# Minibinder design against ribosome-binding factor A from Cytophagia

Target sequence: MESKRQLKYSKLIQKELGEIFQRESRSLIGNAMVTVTRVHMSPDLSVAKVYLSFLNANNQALFDKINEAKKSIRGDLGRRIGKSVRITPEIAFFLDESAAYAQHMDGVISSLQIPEPDDEDENEQ

Starting binder, 67 residues: QKEKVLRFFILNALNIIDPDEEDYEKRIKLYKKLLRRLERFLKENPDASMDEIIDFMYELFEEARNQ

The binder's first helix initially lies across the target strand around T35, reaching target helices near Q14 and M105. Its third helix covers target Q22, R26, N31–M33 and L55–N56. Every structure and binding effect described here is predicted by computation, not measured.

Each candidate is compared with the parent sequence, the best design up to that point. Residues belong to the binder unless identified as the target's.

## L11Q + I54V

L11 rests on target T35, Y101 and M105, and I54 on target N31, A32, L55 and N56. Predicted binding is stronger, and this candidate becomes the parent sequence. Both positions keep their partners, while the Q11 amide adds a hydrogen bond to target Y101. That bond may help, but so may the smaller valine.

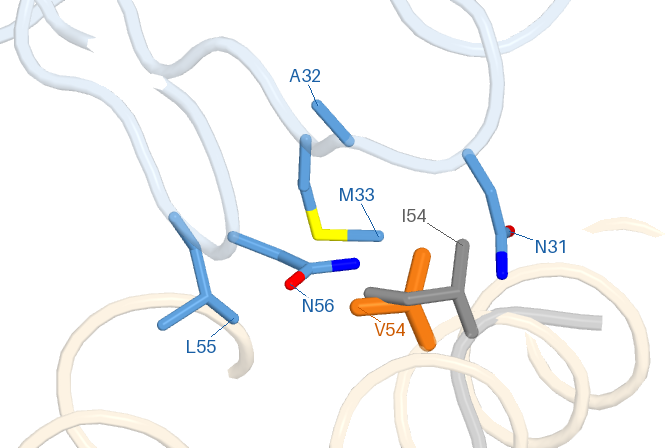
I54V beside target N31–M33, L55 and N56, with the old side chain gray, the new one orange and the target blue. The close-ups each come from a single predicted structure, whose polar contacts are dashed; the text counts only contacts that most of the models share.

## I10S + K32R

I10 lies against target M105 and I109, while K32 has no lasting contact. The pair weakens predicted binding. S10 hydrogen-bonds to target D106 and R32 to the backbone of target I114, but the binder shifts and K4, R7 and Q11 lose packing, which may outweigh those bonds.

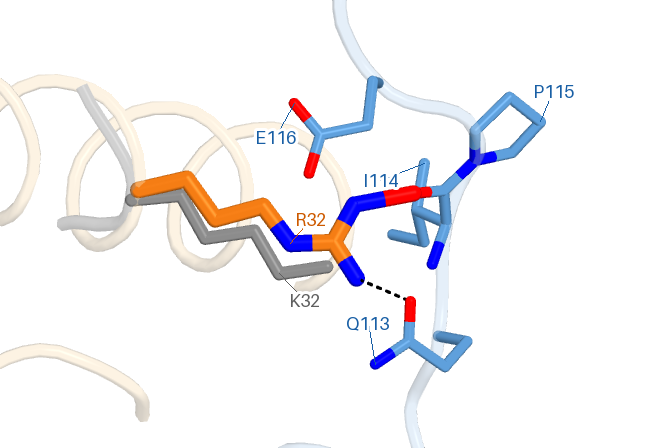
K32R near target Q113–E116, with the two binders overlaid.

## E3R + K33R

E3 grazes target I109, and K33 touches target Q125. Predicted binding is essentially unchanged. R3 forms a salt bridge with target D106 and R33 leaves the target, so the new charge pair brings no net benefit here.

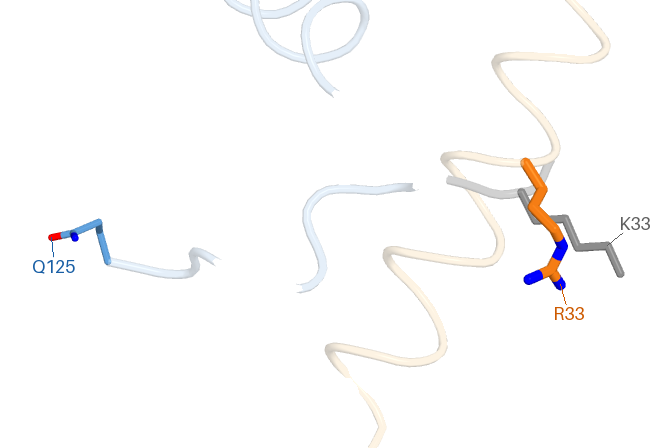
K33R and target Q125.

## K2M + I16R + K33R

K2 is clear of the target, I16 covers target G18 and E19, and K33 meets target Q125. Predicted binding is weaker. M2 and R33 make no stable contacts, while R16 pairs with target E19 and hydrogen-bonds to target Q22. R65 loses its own bond to that glutamine, suggesting that the arginines compete.

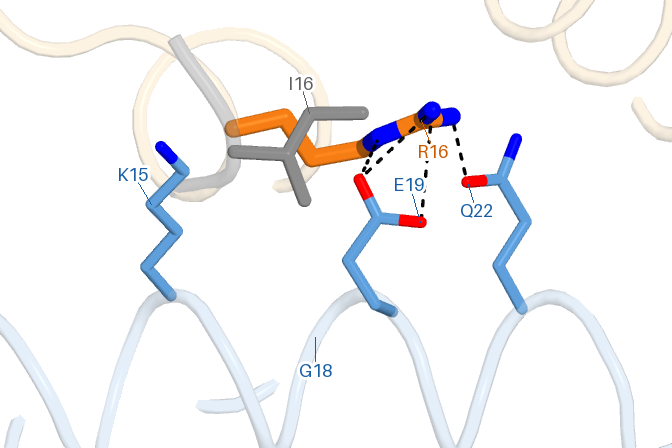
I16R among target K15, G18, E19 and Q22.

## K4R + R7A + I10S

K4 leans on target L55, R7 on target A102 and M105, and I10 on target M105 and I109. R7 also forms a salt bridge with target D106. Predicted binding holds steady. A7 keeps only target M105, S10 skims target I109, and R4 bonds to the backbone of target F54. The salt bridge appears dispensable, unless the new bond compensates.

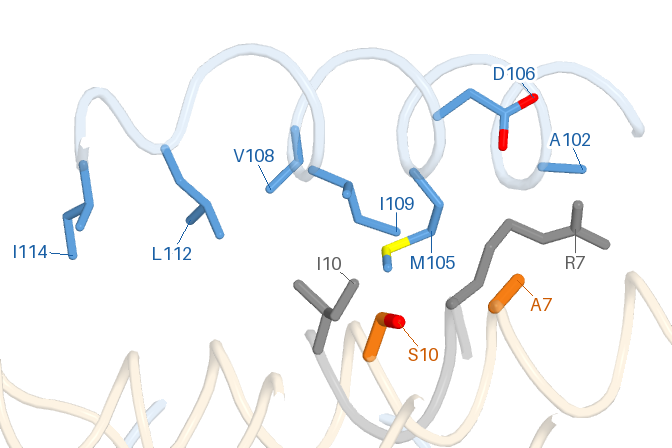
R7A and I10S facing target M105, D106 and I109.

## D18E + L35F + D55L

D18 touches target K15, L35 touches target I114, and D55 brushes target R26 and N31. There is little change in predicted binding. E18 keeps its partner, F35 additionally reaches target I109, and L55 remains marginal. These positions seem tolerant of such swaps.

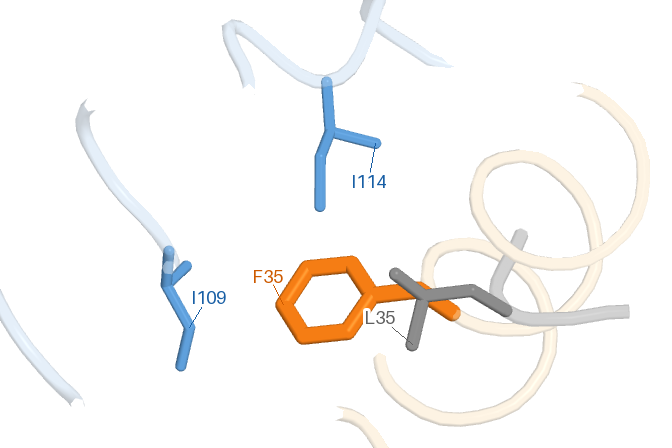
L35F beside target I109 and I114.

## F8K + I16P + D55S

F8 sits on target T35 and S53–L55, I16 on target G18 and E19, and D55 at the edge of target R26 and N31. Predicted binding is much weaker, with no reliable placement of the binder. Lysine brings charge to a largely nonpolar patch and proline can disrupt a helix, so either could be responsible.

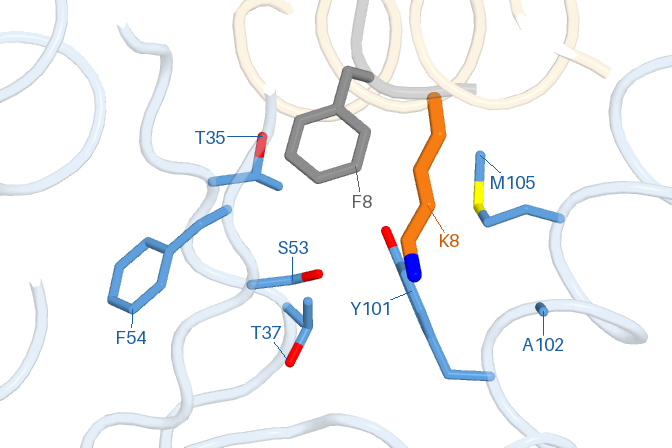
F8K overlaid on the parent's pose near target T35, S53 and F54.

## K4R + K33R

K4 contacts target L55, and K33 target Q125. Predicted binding stays level. R4 trades its packing for a hydrogen bond to the backbone of target F54, and R33 disengages. Both swaps preserve charge, which may explain their neutrality.

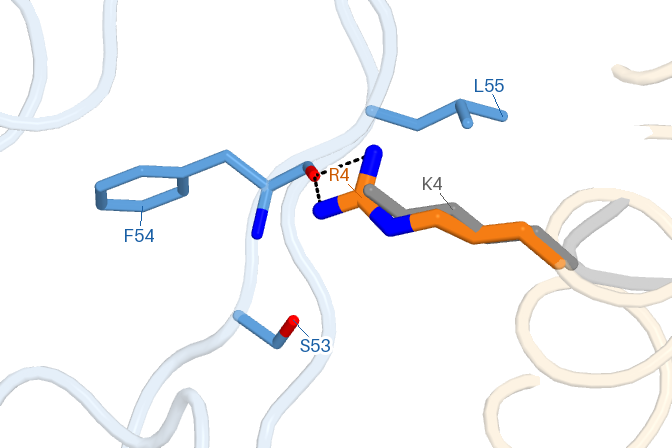
K4R next to target S53–L55.

## R7K + F8W + D55E

R7 meets target A102, M105 and D106, F8 covers target T35 and S53–L55, and D55 just reaches target R26 and N31. This candidate's predicted binding is far weaker. K7 moves to target I109, W8 spreads over target M33–T35 and L55, and E55 stays peripheral. Q11 loses its packing on target T35 and its bond to target Y101. Since R7A was tolerated, the bulky tryptophan is the likelier cause.

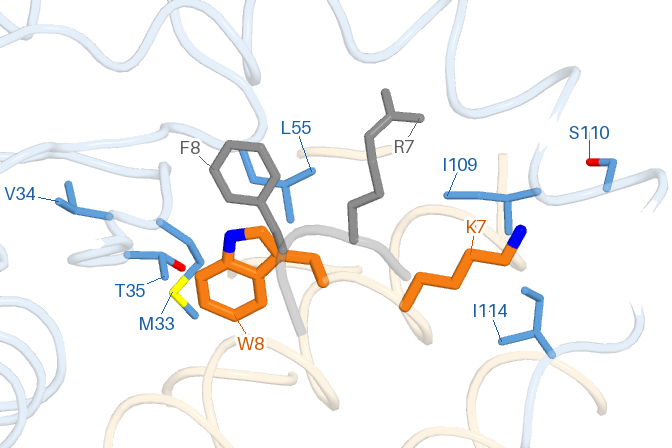
F8W and R7K with target M33–T35, L55 and I109.

## K4F + N15W + D55L

K4 rests on target L55, and D55 grazes target R26 and N31. N15 hydrogen-bonds to target Q14 and the backbone of target V36. Predicted binding becomes much weaker. F4 retains its partner and the new leucine touches target N31, but W15 merely leans on target K15. Losing the asparagine's bonds probably matters, as a large ring cannot reproduce a small amide's geometry.

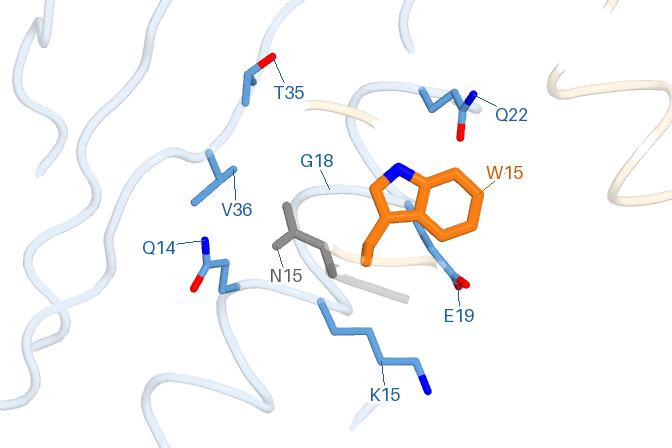
N15W near target Q14, K15 and V36.

## E3D + E39H

E3 has only a glancing contact with target I109, as E39 does with target I114–E116. Predicted binding is about the same. D3 remains marginal, and H39 settles against target I114 and P117, apparently too peripheral a patch to matter.

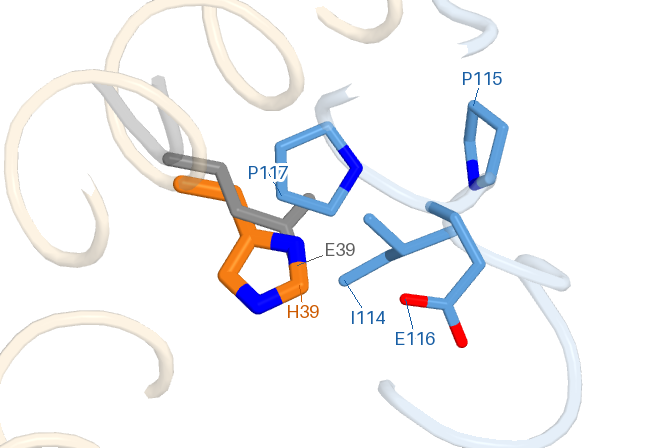
E39H alongside target I114–P117.

## K33L + Y58Q + F61S

K33 touches target Q125. Y58 lies on target Q22, R26, A32 and M33, bonding to the A32 backbone, and F61 covers target Q22 and M33. The result is weaker predicted binding. L33 loses contact and S61 scarcely reaches the target. Q58 bonds to target R26 and the backbone of target G30 and A32, but this probably cannot replace the aromatic packing.

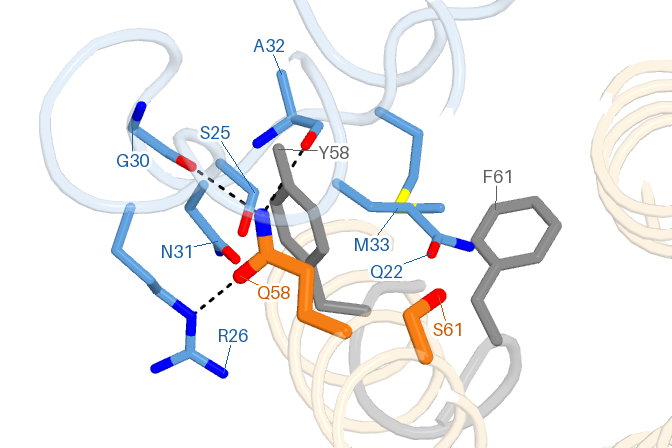
Y58Q and F61S with target Q22, R26, G30, A32 and M33.

## F8V + I10S + K32R

F8 contacts target T35 and S53–L55, I10 contacts target M105 and I109, and K32 has no regular partner. Predicted binding is stronger, making this the new parent sequence.

V8 sits on target M33 and L55, and S10 on target I109 and L112. R32 bonds to the backbone of target S111, L112 and I114 and forms a salt bridge with target E116. Q11 leaves target Y101 for V108, while L14 packs against target V108 and L112.

I10S + K32R weakened predicted binding in the same parent, so F8V makes the difference in this combination. The smaller side chain may let the first helix settle where R32 can engage fully.

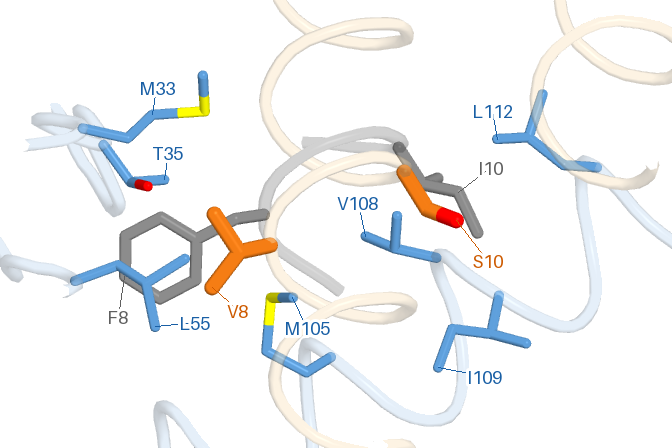
F8V and I10S with target M33, L55, I109 and L112.

## E3R + I16R + F61L

E3 now has no persistent contact, I16 covers target G18 and E19, and F61 covers target Q22 and M33. Predicted binding comes out weaker. R3 stays free and L61 hardly reaches its partners. R16 bonds to target G18 and Q22, while R65 loses its bond to target Q22 and R32 its bridge to target E116. Both arginine competition and the missing ring may contribute.

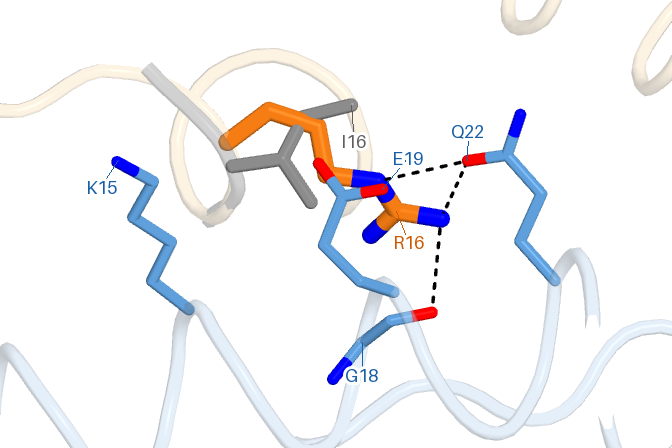
I16R beside target K15, G18, E19 and Q22.

## R7N + D51V

R7 pairs with target D106 and touches target I109, while D51 hydrogen-bonds to target N31 and N56. Predicted binding is far weaker. The binder shifts, N7 only brushes target A102, and V51 rests on target N31 without bonding. The earlier tolerance of R7A points toward D51V, though that was in a different parent.

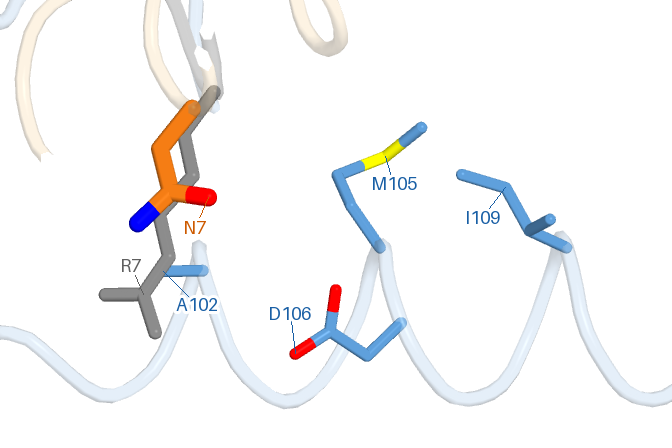
R7N near target A102, M105, D106 and I109.

## I16R + D55Q

I16 lies over target G18 and E19, and D55 skims target R26 and N31. These swaps give weaker predicted binding. Q55 remains marginal, while R16 bonds to target G18, E19 and Q22. R65 again loses its bond to target Q22, supporting the competition reading, although I16R is never tested alone.

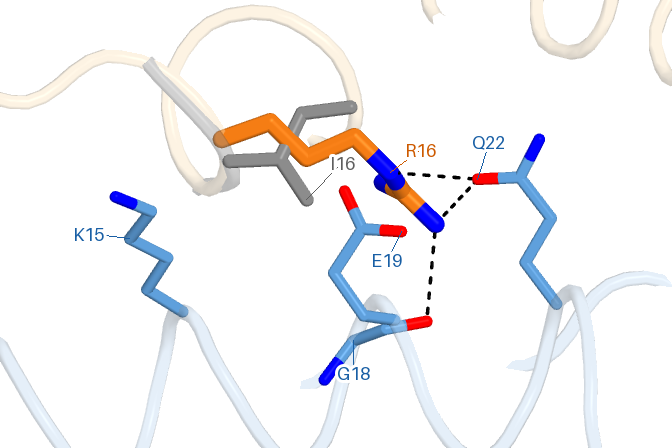
I16R with target K15, G18, E19 and Q22.

## M50V + Y58I

M50 touches target L55 and N56. Y58 rests on target Q22, R26 and M33 and bonds to the backbone of target A32. Predicted binding is much weaker, and no dependable pose emerges. Both replacements are shorter and branch near the backbone, so they may fit the helix poorly or fall short of the target.

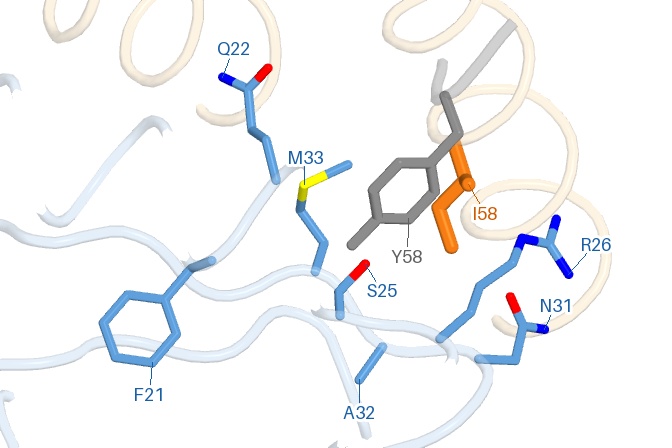
Y58I near target Q22, R26, A32 and M33.

## L6A + D55Q

L6 has no sustained target contact, and D55 only grazes target R26 and N31. The candidate shows far weaker predicted binding. Q55 bonds to target R26, but the binder shifts and R7, S10 and Q11 lose packing. A6 remains off the interface. Contacts alone do not explain the drop, though L6 may support the binder's own fold.

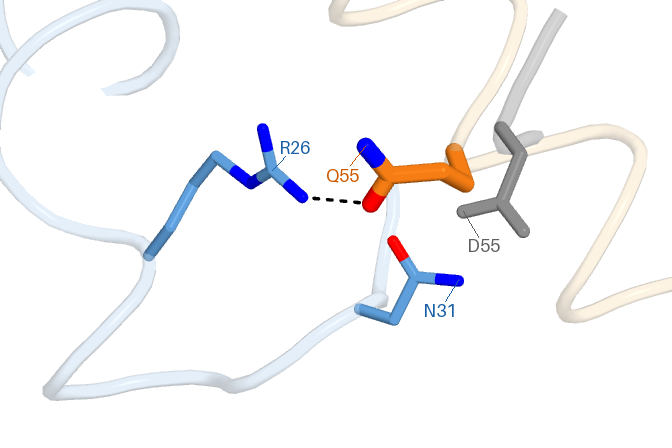
D55Q beside target R26 and N31.

## Y58D + F61S

Both rings cover target Q22 and M33, and Y58 also engages target R26 and A32. Predicted binding is much weaker, leaving the binder's position uncertain. Small polar side chains probably leave the target methionine poorly covered.

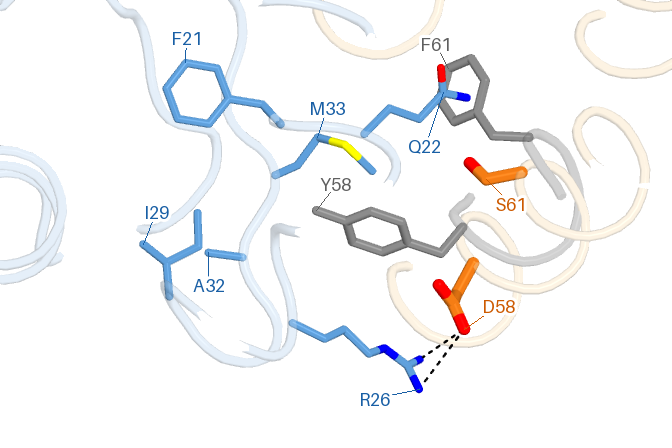
Y58D and F61S near target Q22, R26, A32 and M33.

## The resulting design

The best design carries F8V + I10S + L11Q + K32R + I54V. Its interface is confidently modelled, and predicted binding is much stronger than at the start.

Final sequence: QKEKVLRVFSQNALNIIDPDEEDYEKRIKLYRKLLRRLERFLKENPDASMDEIVDFMYELFEEARNQ

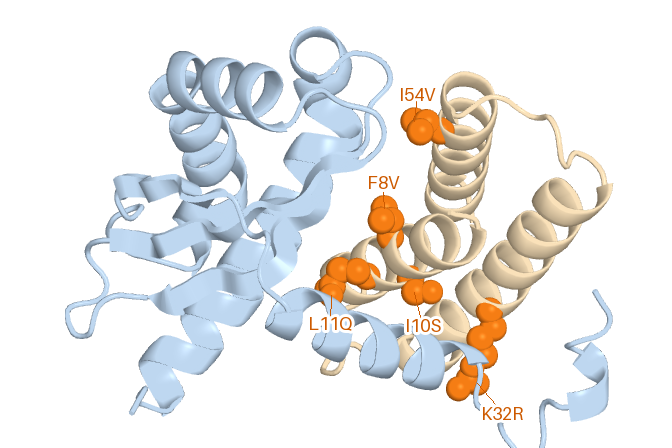
The whole complex, with the target pale blue, the binder pale orange and side chains that differ from the start as orange spheres.

## What the predictions favor

On the first helix, the predictions favor a compact nonpolar residue at position 8 over target M33 and L55, together with S10 and with R32 on the second helix reaching target S111–E116. Q11 and L14 pack around target V108. Small amides at 12 and 15 hydrogen-bond to target T35, Q14 and V36, and nonpolar I16 covers target G18 and E19.

On the third helix, they favor aromatic Y58 and F61 over target Q22 and M33, with D51 bonding to target N31 and N56. M50, V54 and M57 supply nonpolar packing, and R65 bonds to target Q22.

The predictions argue against lysine or tryptophan at 8, tryptophan at 15, arginine or proline at 16, and removing L6, D51 or the aromatic rings. Each warning rests on combined swaps. Extra contacts from positions 3, 4 and 39 bring no evident predicted gain.